# Reshaping a minibinder against an alkylhydroperoxidase

Our target was an alkylhydroperoxidase from Methylococcaceae, or possibly one domain of it. The site was a largely helical surface, formed mainly by stretches near the two ends of its chain.

Here is the target sequence: MSERINYWKLIGPEATFLTQIEDKLNHGPLDLRLLETVRLRASQINGCGFCVRYHSQRLRMLGETEERIDLIIAWREAPCYSEREQAVLQWAETITLLSDHRNVPDTMYEQTRQFLSEEELASLTLAVAMANVWNRIAVAFRTDHSSIETLLKAADNMEQYSDQKIGRA

And here is the starting binder, 75 residues long: NLTDEEIAEEIEELLDELEEFFEENDPDDINLSKFAEMTVIFNKILHKTEELTNEDIAEEYYERAYKAVEEYFAR

Structure prediction before any mutation:
């Protein structure tokens, strides 16, 4: 599958800012495994094949089980997600499908806040919005799948660099 | 703990690496793989500048890195 335009050149500076935002989110208040879970779910909803491949492999690299990765698409019917994970997945779907609902009910917000602080929820919401940005770019311009191994290596490199400097618990 | 001088030396090395990337890679031929390589270097610079205690120097390094990126894609 070939890319429709060279958007990496055409919006290179803007894309660089987007990767900076992604890096900040990856080192923010939310666990990286949880972030990749919601990124995968948004990607499944939006039908971004490149993104689904990327985020499922990221979850494997982060130690997630195949069963939990496979069941994300049907998480409501799966017995392997905590109440917090279910609240997070529900929120991610609601934010991804905003055009369907055109609101976020107060009760859904209140339920989510039982499991997430204001800071965590703001970060989660931005992460889901960013996943939707990448999903739209990748689907619209047919992101070349041949880059996926290099992108995974780059992400691993940044995680190892940050772990050495920050000292993750 | 590194001193600001030692941190600045590491940032200069990363900036050199970024400039070498720009010399070796034509922006008209950049793809996701090459973009990812560039952003690893760029994001390492940003992480390192956050370690500086002198905020004016940190801002100067950030501006240098970002300007270099802008100039590269404008070629």

Every structure and binding effect that follows was computed, not measured.

The binder laid its second helix along the site, with a loop and its third helix adding contacts. Each candidate was built from the best design so far, which I'll call the current lead, and compared with it.

## Leu32Gly

The predicted consequence of Leu32Gly was strengthened binding. Near the start of the binder's second helix, leucine had rested against the target's Trp8, Phe50, Ser147 and Leu151. Glycine only grazed that patch, and the binder's Ser33 switched its hydrogen bond from target Ser147 to Thr150. Why would less contact help? Perhaps removing the side chain let the helix settle more comfortably. This became the current lead.

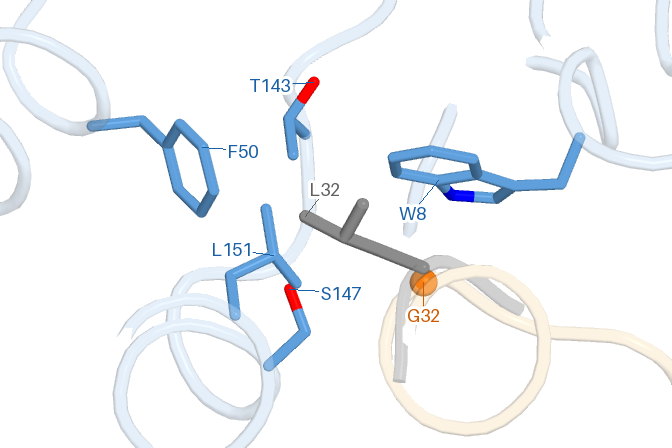
Leu32Gly, with the old side chain in gray, the new residue in orange and target residues, including Trp8, Phe50 and Leu151, in blue. In every panel, a dashed line is a polar contact in that particular model; the description keeps to bonds found in a majority of the models.

## Glu51Asp

Following Glu51Asp, the binder was expected to bind about as strongly as before. At the far end of the second helix, the shorter acid stopped packing against target Lys165 but kept the salt bridge to it. The current lead stayed.

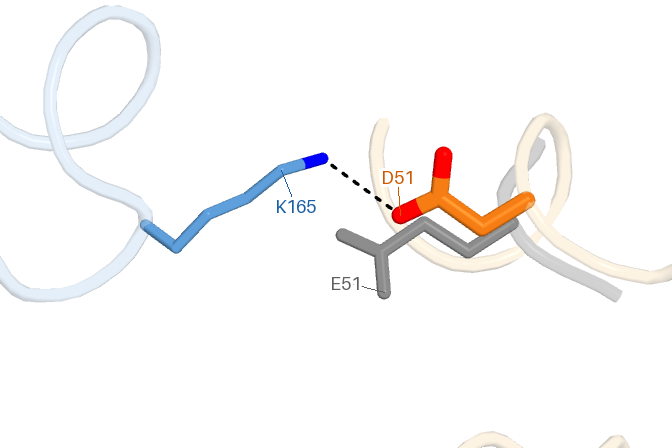
Glu51Asp beside target Lys165.

## Gly32Val

Gly32Val was predicted to be severely detrimental relative to the current lead. Valine restored packing against the target's Trp8, Phe50 and Leu151, much as leucine had provided. It branches right beside the backbone, so I suspect it crowded a tight spot, and it was not kept.

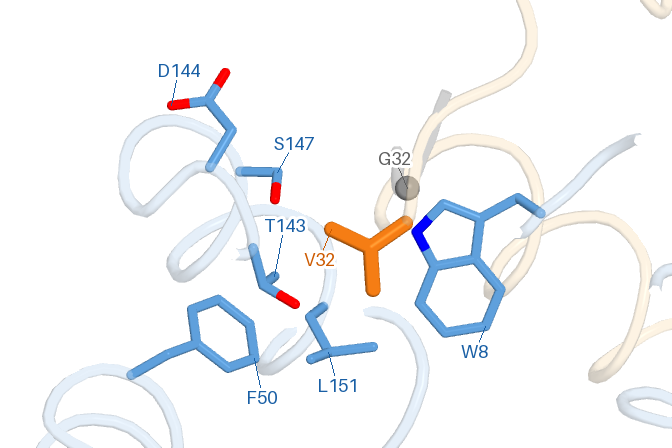
Gly32Val among target Trp8, Phe50, Ser147 and Leu151.

## Ala36Gln

For Ala36Gln, the modelling indicated impaired binding. One turn along from position 32, alanine had touched target Thr150 and Leu151, whereas glutamine lay against Leu151 and Ala154. Farther off, binder Glu51 lost its salt bridge to target Lys165. The longer side chain may have nudged the helix, and alanine stayed.

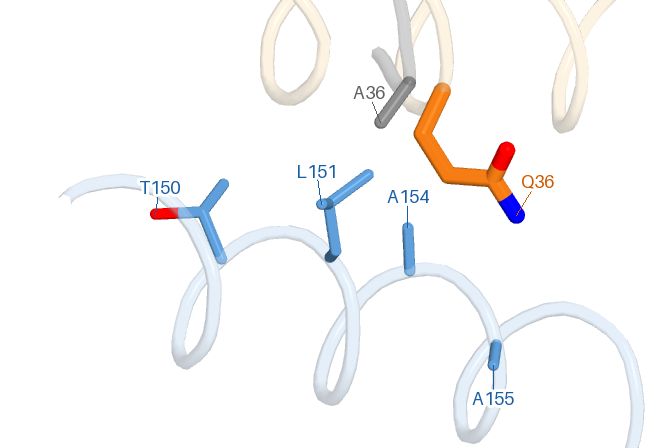
Ala36Gln near target Thr150, Leu151 and Ala154.

## Asn1Leu

The computed consequence of Asn1Leu was essentially preserved binding. Neither residue, at the very start of the binder, made lasting contact with the target. The substitution was not carried forward.

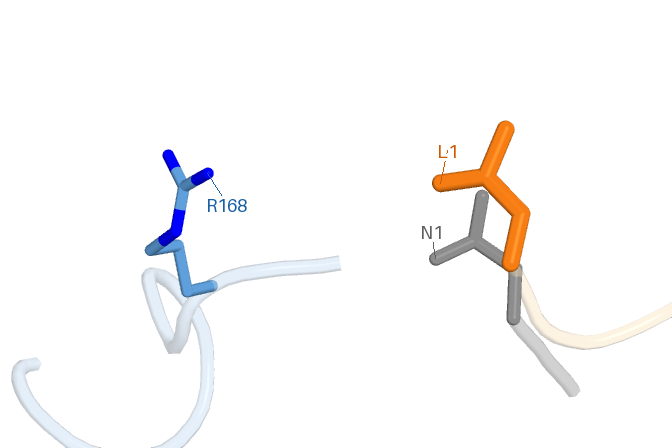
Asn1Leu, shown with target Arg168.

## Gly32Asn, Phe42Tyr and Glu50Gln

Following Gly32Asn, Phe42Tyr and Glu50Gln, the binder was predicted to bind more weakly. Asn32 pressed against target Trp8, Ser147 and Leu151 and hydrogen-bonded to the serine. Binder Tyr42 kept phenylalanine's contact with target Thr16, while uncharged Gln50 gave up the salt bridge to target Lys24. Crowding at position 32 would fit the earlier candidates, but we can't assign blame within this trio, which was dropped.

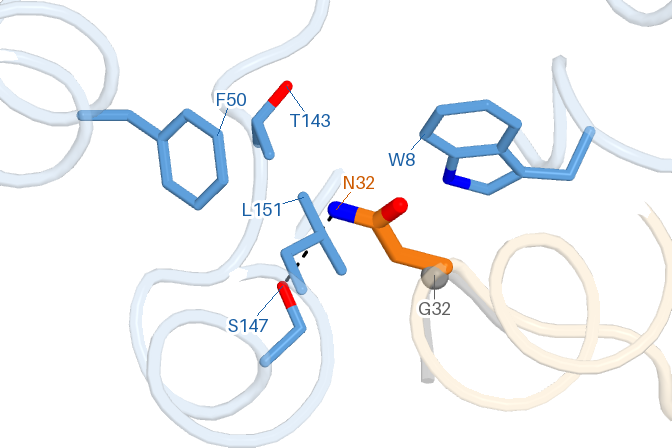
Gly32Asn among target Trp8, Ser147 and Leu151.

## Leu46Gln

Leu46Gln was predicted to be about neutral relative to the current lead. Both side chains leaned from the second helix onto target Gln20, suggesting that this polar neighbour did not require a hydrophobic partner. Leucine stayed.

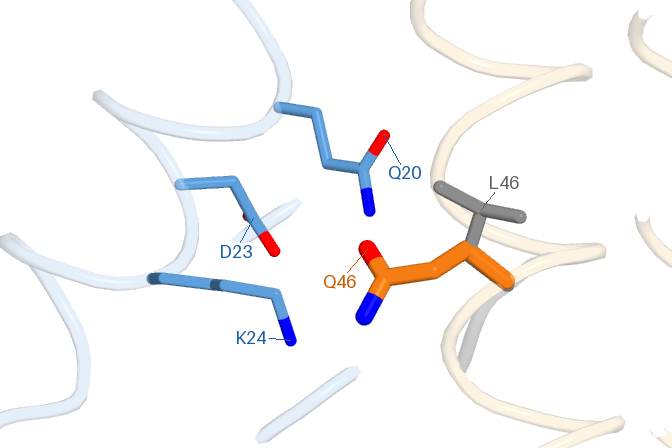
Leu46Gln near target Gln20, Asp23 and Lys24.

## Glu51Pro

For Glu51Pro, the calculations returned practically unaltered binding. Proline lost the packing and salt bridge with target Lys165, and binder Glu50 lost its bridge to target Lys24. Those peripheral charge pairs apparently contributed little, and proline may have been tolerable so near the end of the helix. The current lead was unchanged.

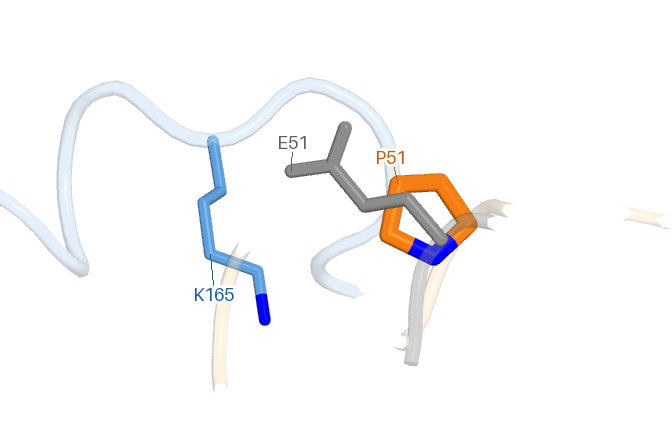
Glu51Pro beside target Lys165.

## Asn43Leu

Asn43Leu brought stronger predicted binding. In the middle of the second helix, asparagine had packed only against target Met158, while leucine reached Gln20 and Asp23 as well. Binder Tyr66 also gained packing on target Gln20. Even polar side chains have carbon stems, and leucine plausibly filled the space between those stems and the methionine. This candidate, which also carried Gly32, became the current lead.

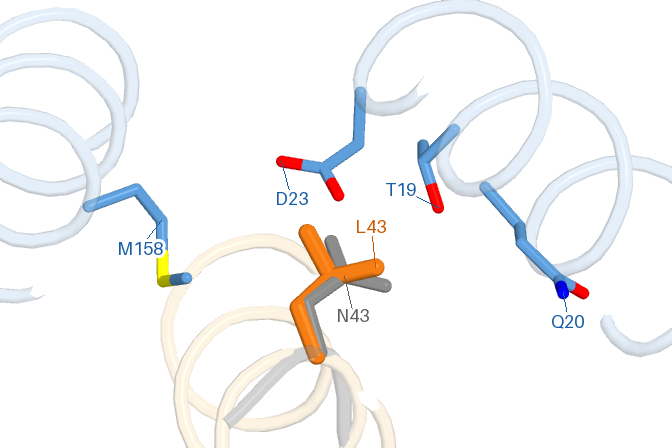
Asn43Leu among target Thr19, Gln20, Asp23 and Met158.

## Ser33Ala

After Ser33Ala, modelled binding was about as strong as before. Serine had touched target Thr150 and hydrogen-bonded to it. Alanine could not make that bond, but it nestled against both Thr150 and Ser147. The hydroxyl seemed dispensable, though this candidate did not replace the current lead.

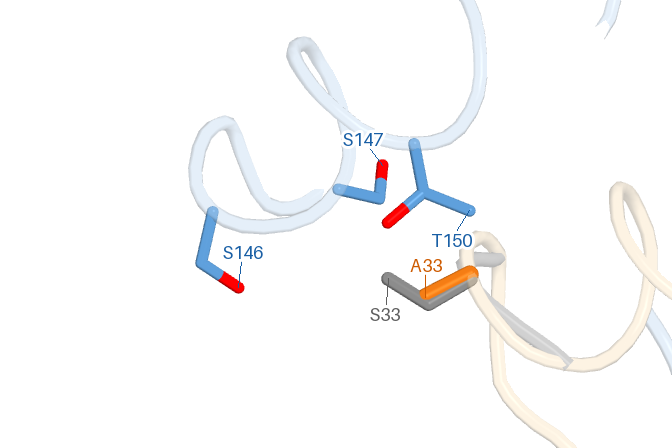
Ser33Ala near target Ser146, Ser147 and Thr150.

## Lys48Arg

Relative to the current lead, Lys48Arg was expected to be roughly neutral. Arginine, late in the second helix, added contact with target Tyr161, but like lysine it placed a positive charge near target Arg168. Binder Glu50 also lost its bridge to target Lys24. Lysine stayed.

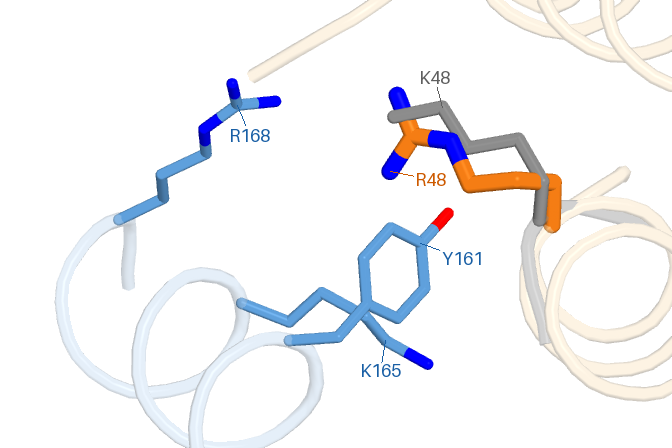
Lys48Arg near target Tyr161, Lys165 and Arg168.

## Ser33Ala, Thr39Gln and Tyr66Leu

For Ser33Ala, Thr39Gln and Tyr66Leu together, the modelling indicated improved binding. Binder Thr39 had only brushed target Thr19, whereas the longer glutamine packed against Thr16 and Thr19 and hydrogen-bonded to both. On the binder's third helix, Leu66 kept tyrosine's contact with target Phe17 but let go of Gln20. Ala33 again traded a hydrogen bond for packing.

Since Ser33Ala alone had been neutral, the gain probably involved the other two. An amide meeting two threonines is an appealing explanation, but Thr39Gln was never tried alone. All three entered the current lead.

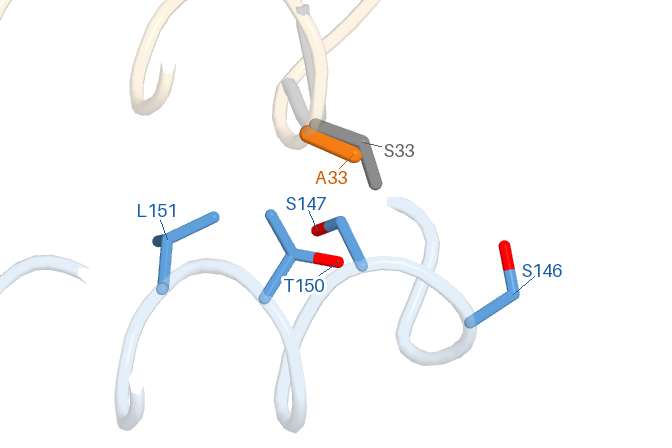
Ser33Ala with target Ser147, Thr150 and Leu151.

## Gln39Tyr

The predicted consequence of Gln39Tyr was weakened binding. Tyrosine lay against target Thr19 and Ala154, but it left Thr16 and made neither of glutamine's hydrogen bonds. A flexible amide seemed to suit the two threonines better than a rigid ring did, and glutamine stayed.

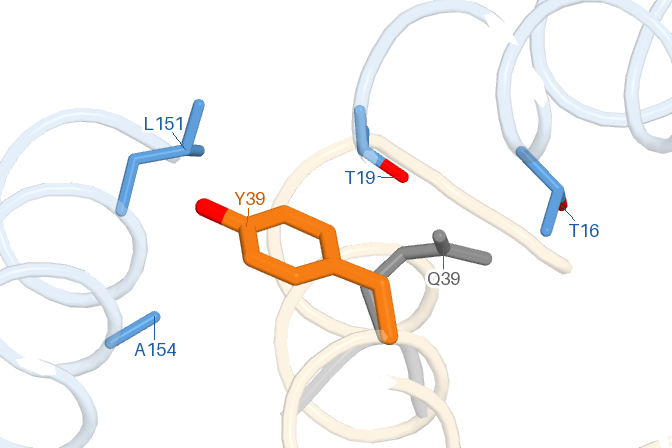
Gln39Tyr among target Thr16, Thr19 and Ala154.

## Glu70Ser

Following Glu70Ser, the binder was expected to hold on about as well as before. Glutamate, on the third helix, had only skimmed target Pro13 and Phe17, and serine made no persistent contact. There was apparently little to lose, and the current lead stood.

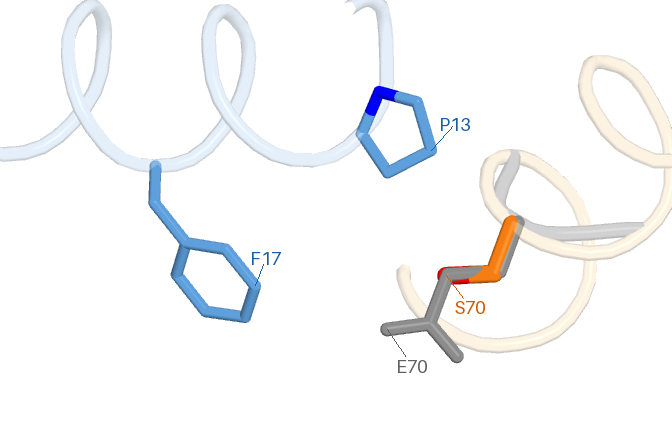
Glu70Ser near target Pro13 and Phe17.

## Phe35Tyr, Val40Trp and Glu70Gln

Together, Phe35Tyr, Val40Trp and Glu70Gln were predicted to be detrimental. Tyr35 kept the ring's contacts with target Trp8, Gly12 and Ala15, and added hydrogen bonds to Gly12 and Thr16. Binder Val40 had sat on target Ala154 and Met158, but tryptophan spread over Asn157, Met158 and Tyr161. Meanwhile, binder Lys44 lost its hydrogen bond to target Asn157 and its contact with Met158. Position 70 remained marginal.

The bulky tryptophan may have displaced that lysine, though no candidate isolated the effect. None of the three was kept.

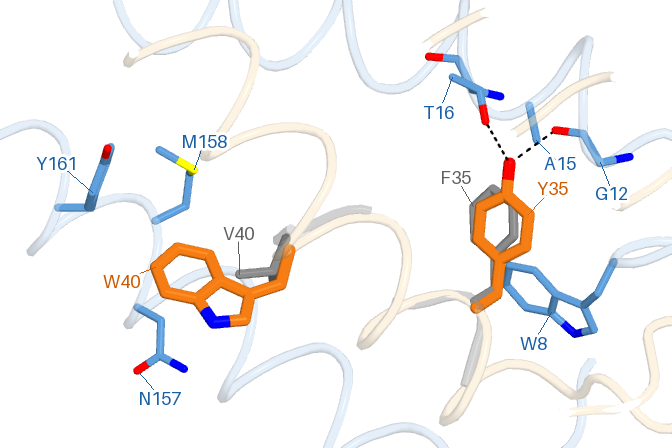
Phe35Tyr and Val40Trp with target Trp8, Gly12, Thr16, Asn157, Met158 and Tyr161.

## Ile30Leu, Phe35Ile and Lys48Asp

For Ile30Leu, Phe35Ile and Lys48Asp, the calculations returned greatly impaired binding. In the binder's loop, Leu30 kept the backbone hydrogen bond to target Asn6 but lost isoleucine's packing on Trp8 and Lys9, and binder Asp28 lost its salt bridge to that lysine. Ile35 touched target Trp8 but no longer Gly12 or Ala15.

Asp48 looked locally attractive, exchanging a like-charge encounter for a salt bridge to target Lys165 and a hydrogen bond to Tyr161. The losses around target Trp8 probably outweighed that, and the candidate was discarded.

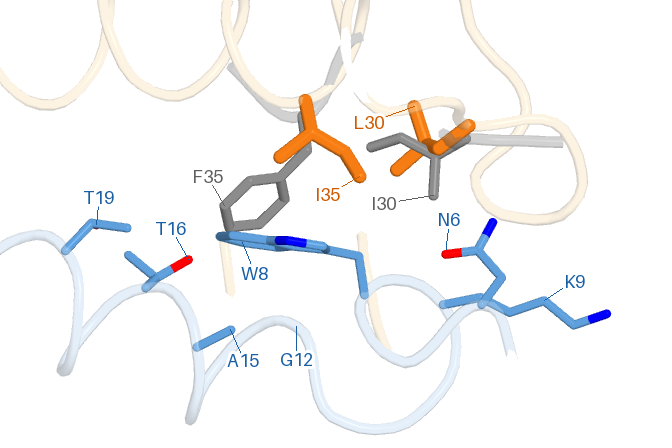
Phe35Ile and Ile30Leu with target Asn6, Trp8, Lys9, Gly12 and Ala15.

## Gly32Ser, Phe35Tyr and Ala36Asp

The computed consequence of Gly32Ser, Phe35Tyr and Ala36Asp was much weaker binding. Where glycine had hardly made contact, serine packed against target Trp8 and Leu151 and hydrogen-bonded to the tryptophan. Tyr35 again added its hydrogen bonds, Asp36 replaced alanine against target Leu151, and binder Ile30 lost its backbone bond to target Asn6.

A charge against leucine and crowding at position 32 were both plausible costs, though the tyrosine could not be cleared either. The current lead stayed.

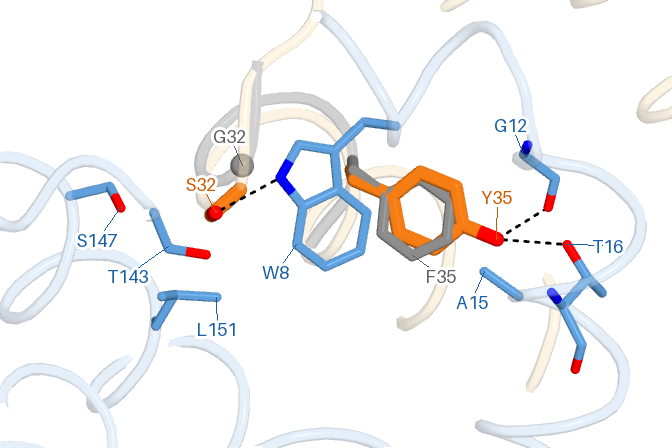
Phe35Tyr and Gly32Ser with target Trp8, Gly12, Thr16 and Leu151.

## Leu32Gly, Ser33Ala, Thr39Gln, Asn43Leu and Tyr66Leu together

The best design overall carried these five substitutions. Its predicted binding was far better than that of the starting binder, and its interface was modelled with confidence.

Here is its sequence: NLTDEEIAEEIEELLDELEEFFEENDPDDINGAKFAEMQVIFLKILHKTEELTNEDIAEEYYERALKAVEEYFAR

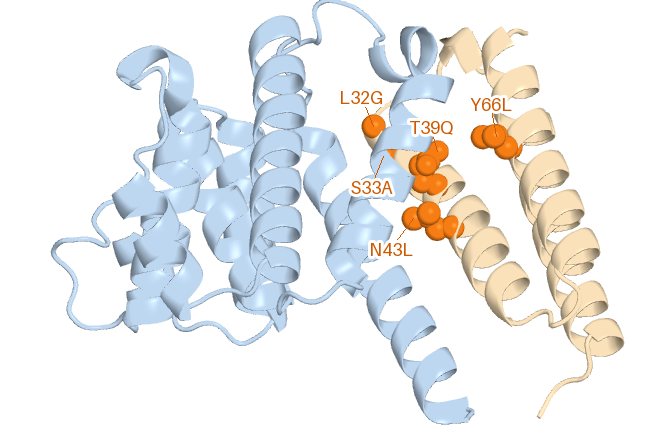
The final complex, with the target in pale blue, the binder in pale orange and side chains that differ from the start as orange spheres.

So what did this target want from a binder? The predictions favored very small residues where the second helix approached target Leu151: glycine at binder position 32 and alanine at 36, with alanine or serine at 33. Farther along, they favored leucine at 43, reaching from target Gln20 to Met158, and glutamine over tyrosine at 39, bonding to target Thr16 and Thr19.

The favored designs also kept binder Ile30 and Phe35 against target Trp8, a compact Val40 against target Met158, and a hydrophobic contact from position 66 to target Phe17. That evidence was softer, because those positions changed only in combinations.

Binder positions 1, 46, 48, 51 and 70 tolerated the single substitutions tried. What the predictions discouraged was bulk at 32 or 36 and, less certainly, charge at 36, a large ring at 40 or loosened packing at 30 and 35. Several candidates gained hydrogen bonds and still lost predicted binding, so on this surface a comfortable fit appeared to come first.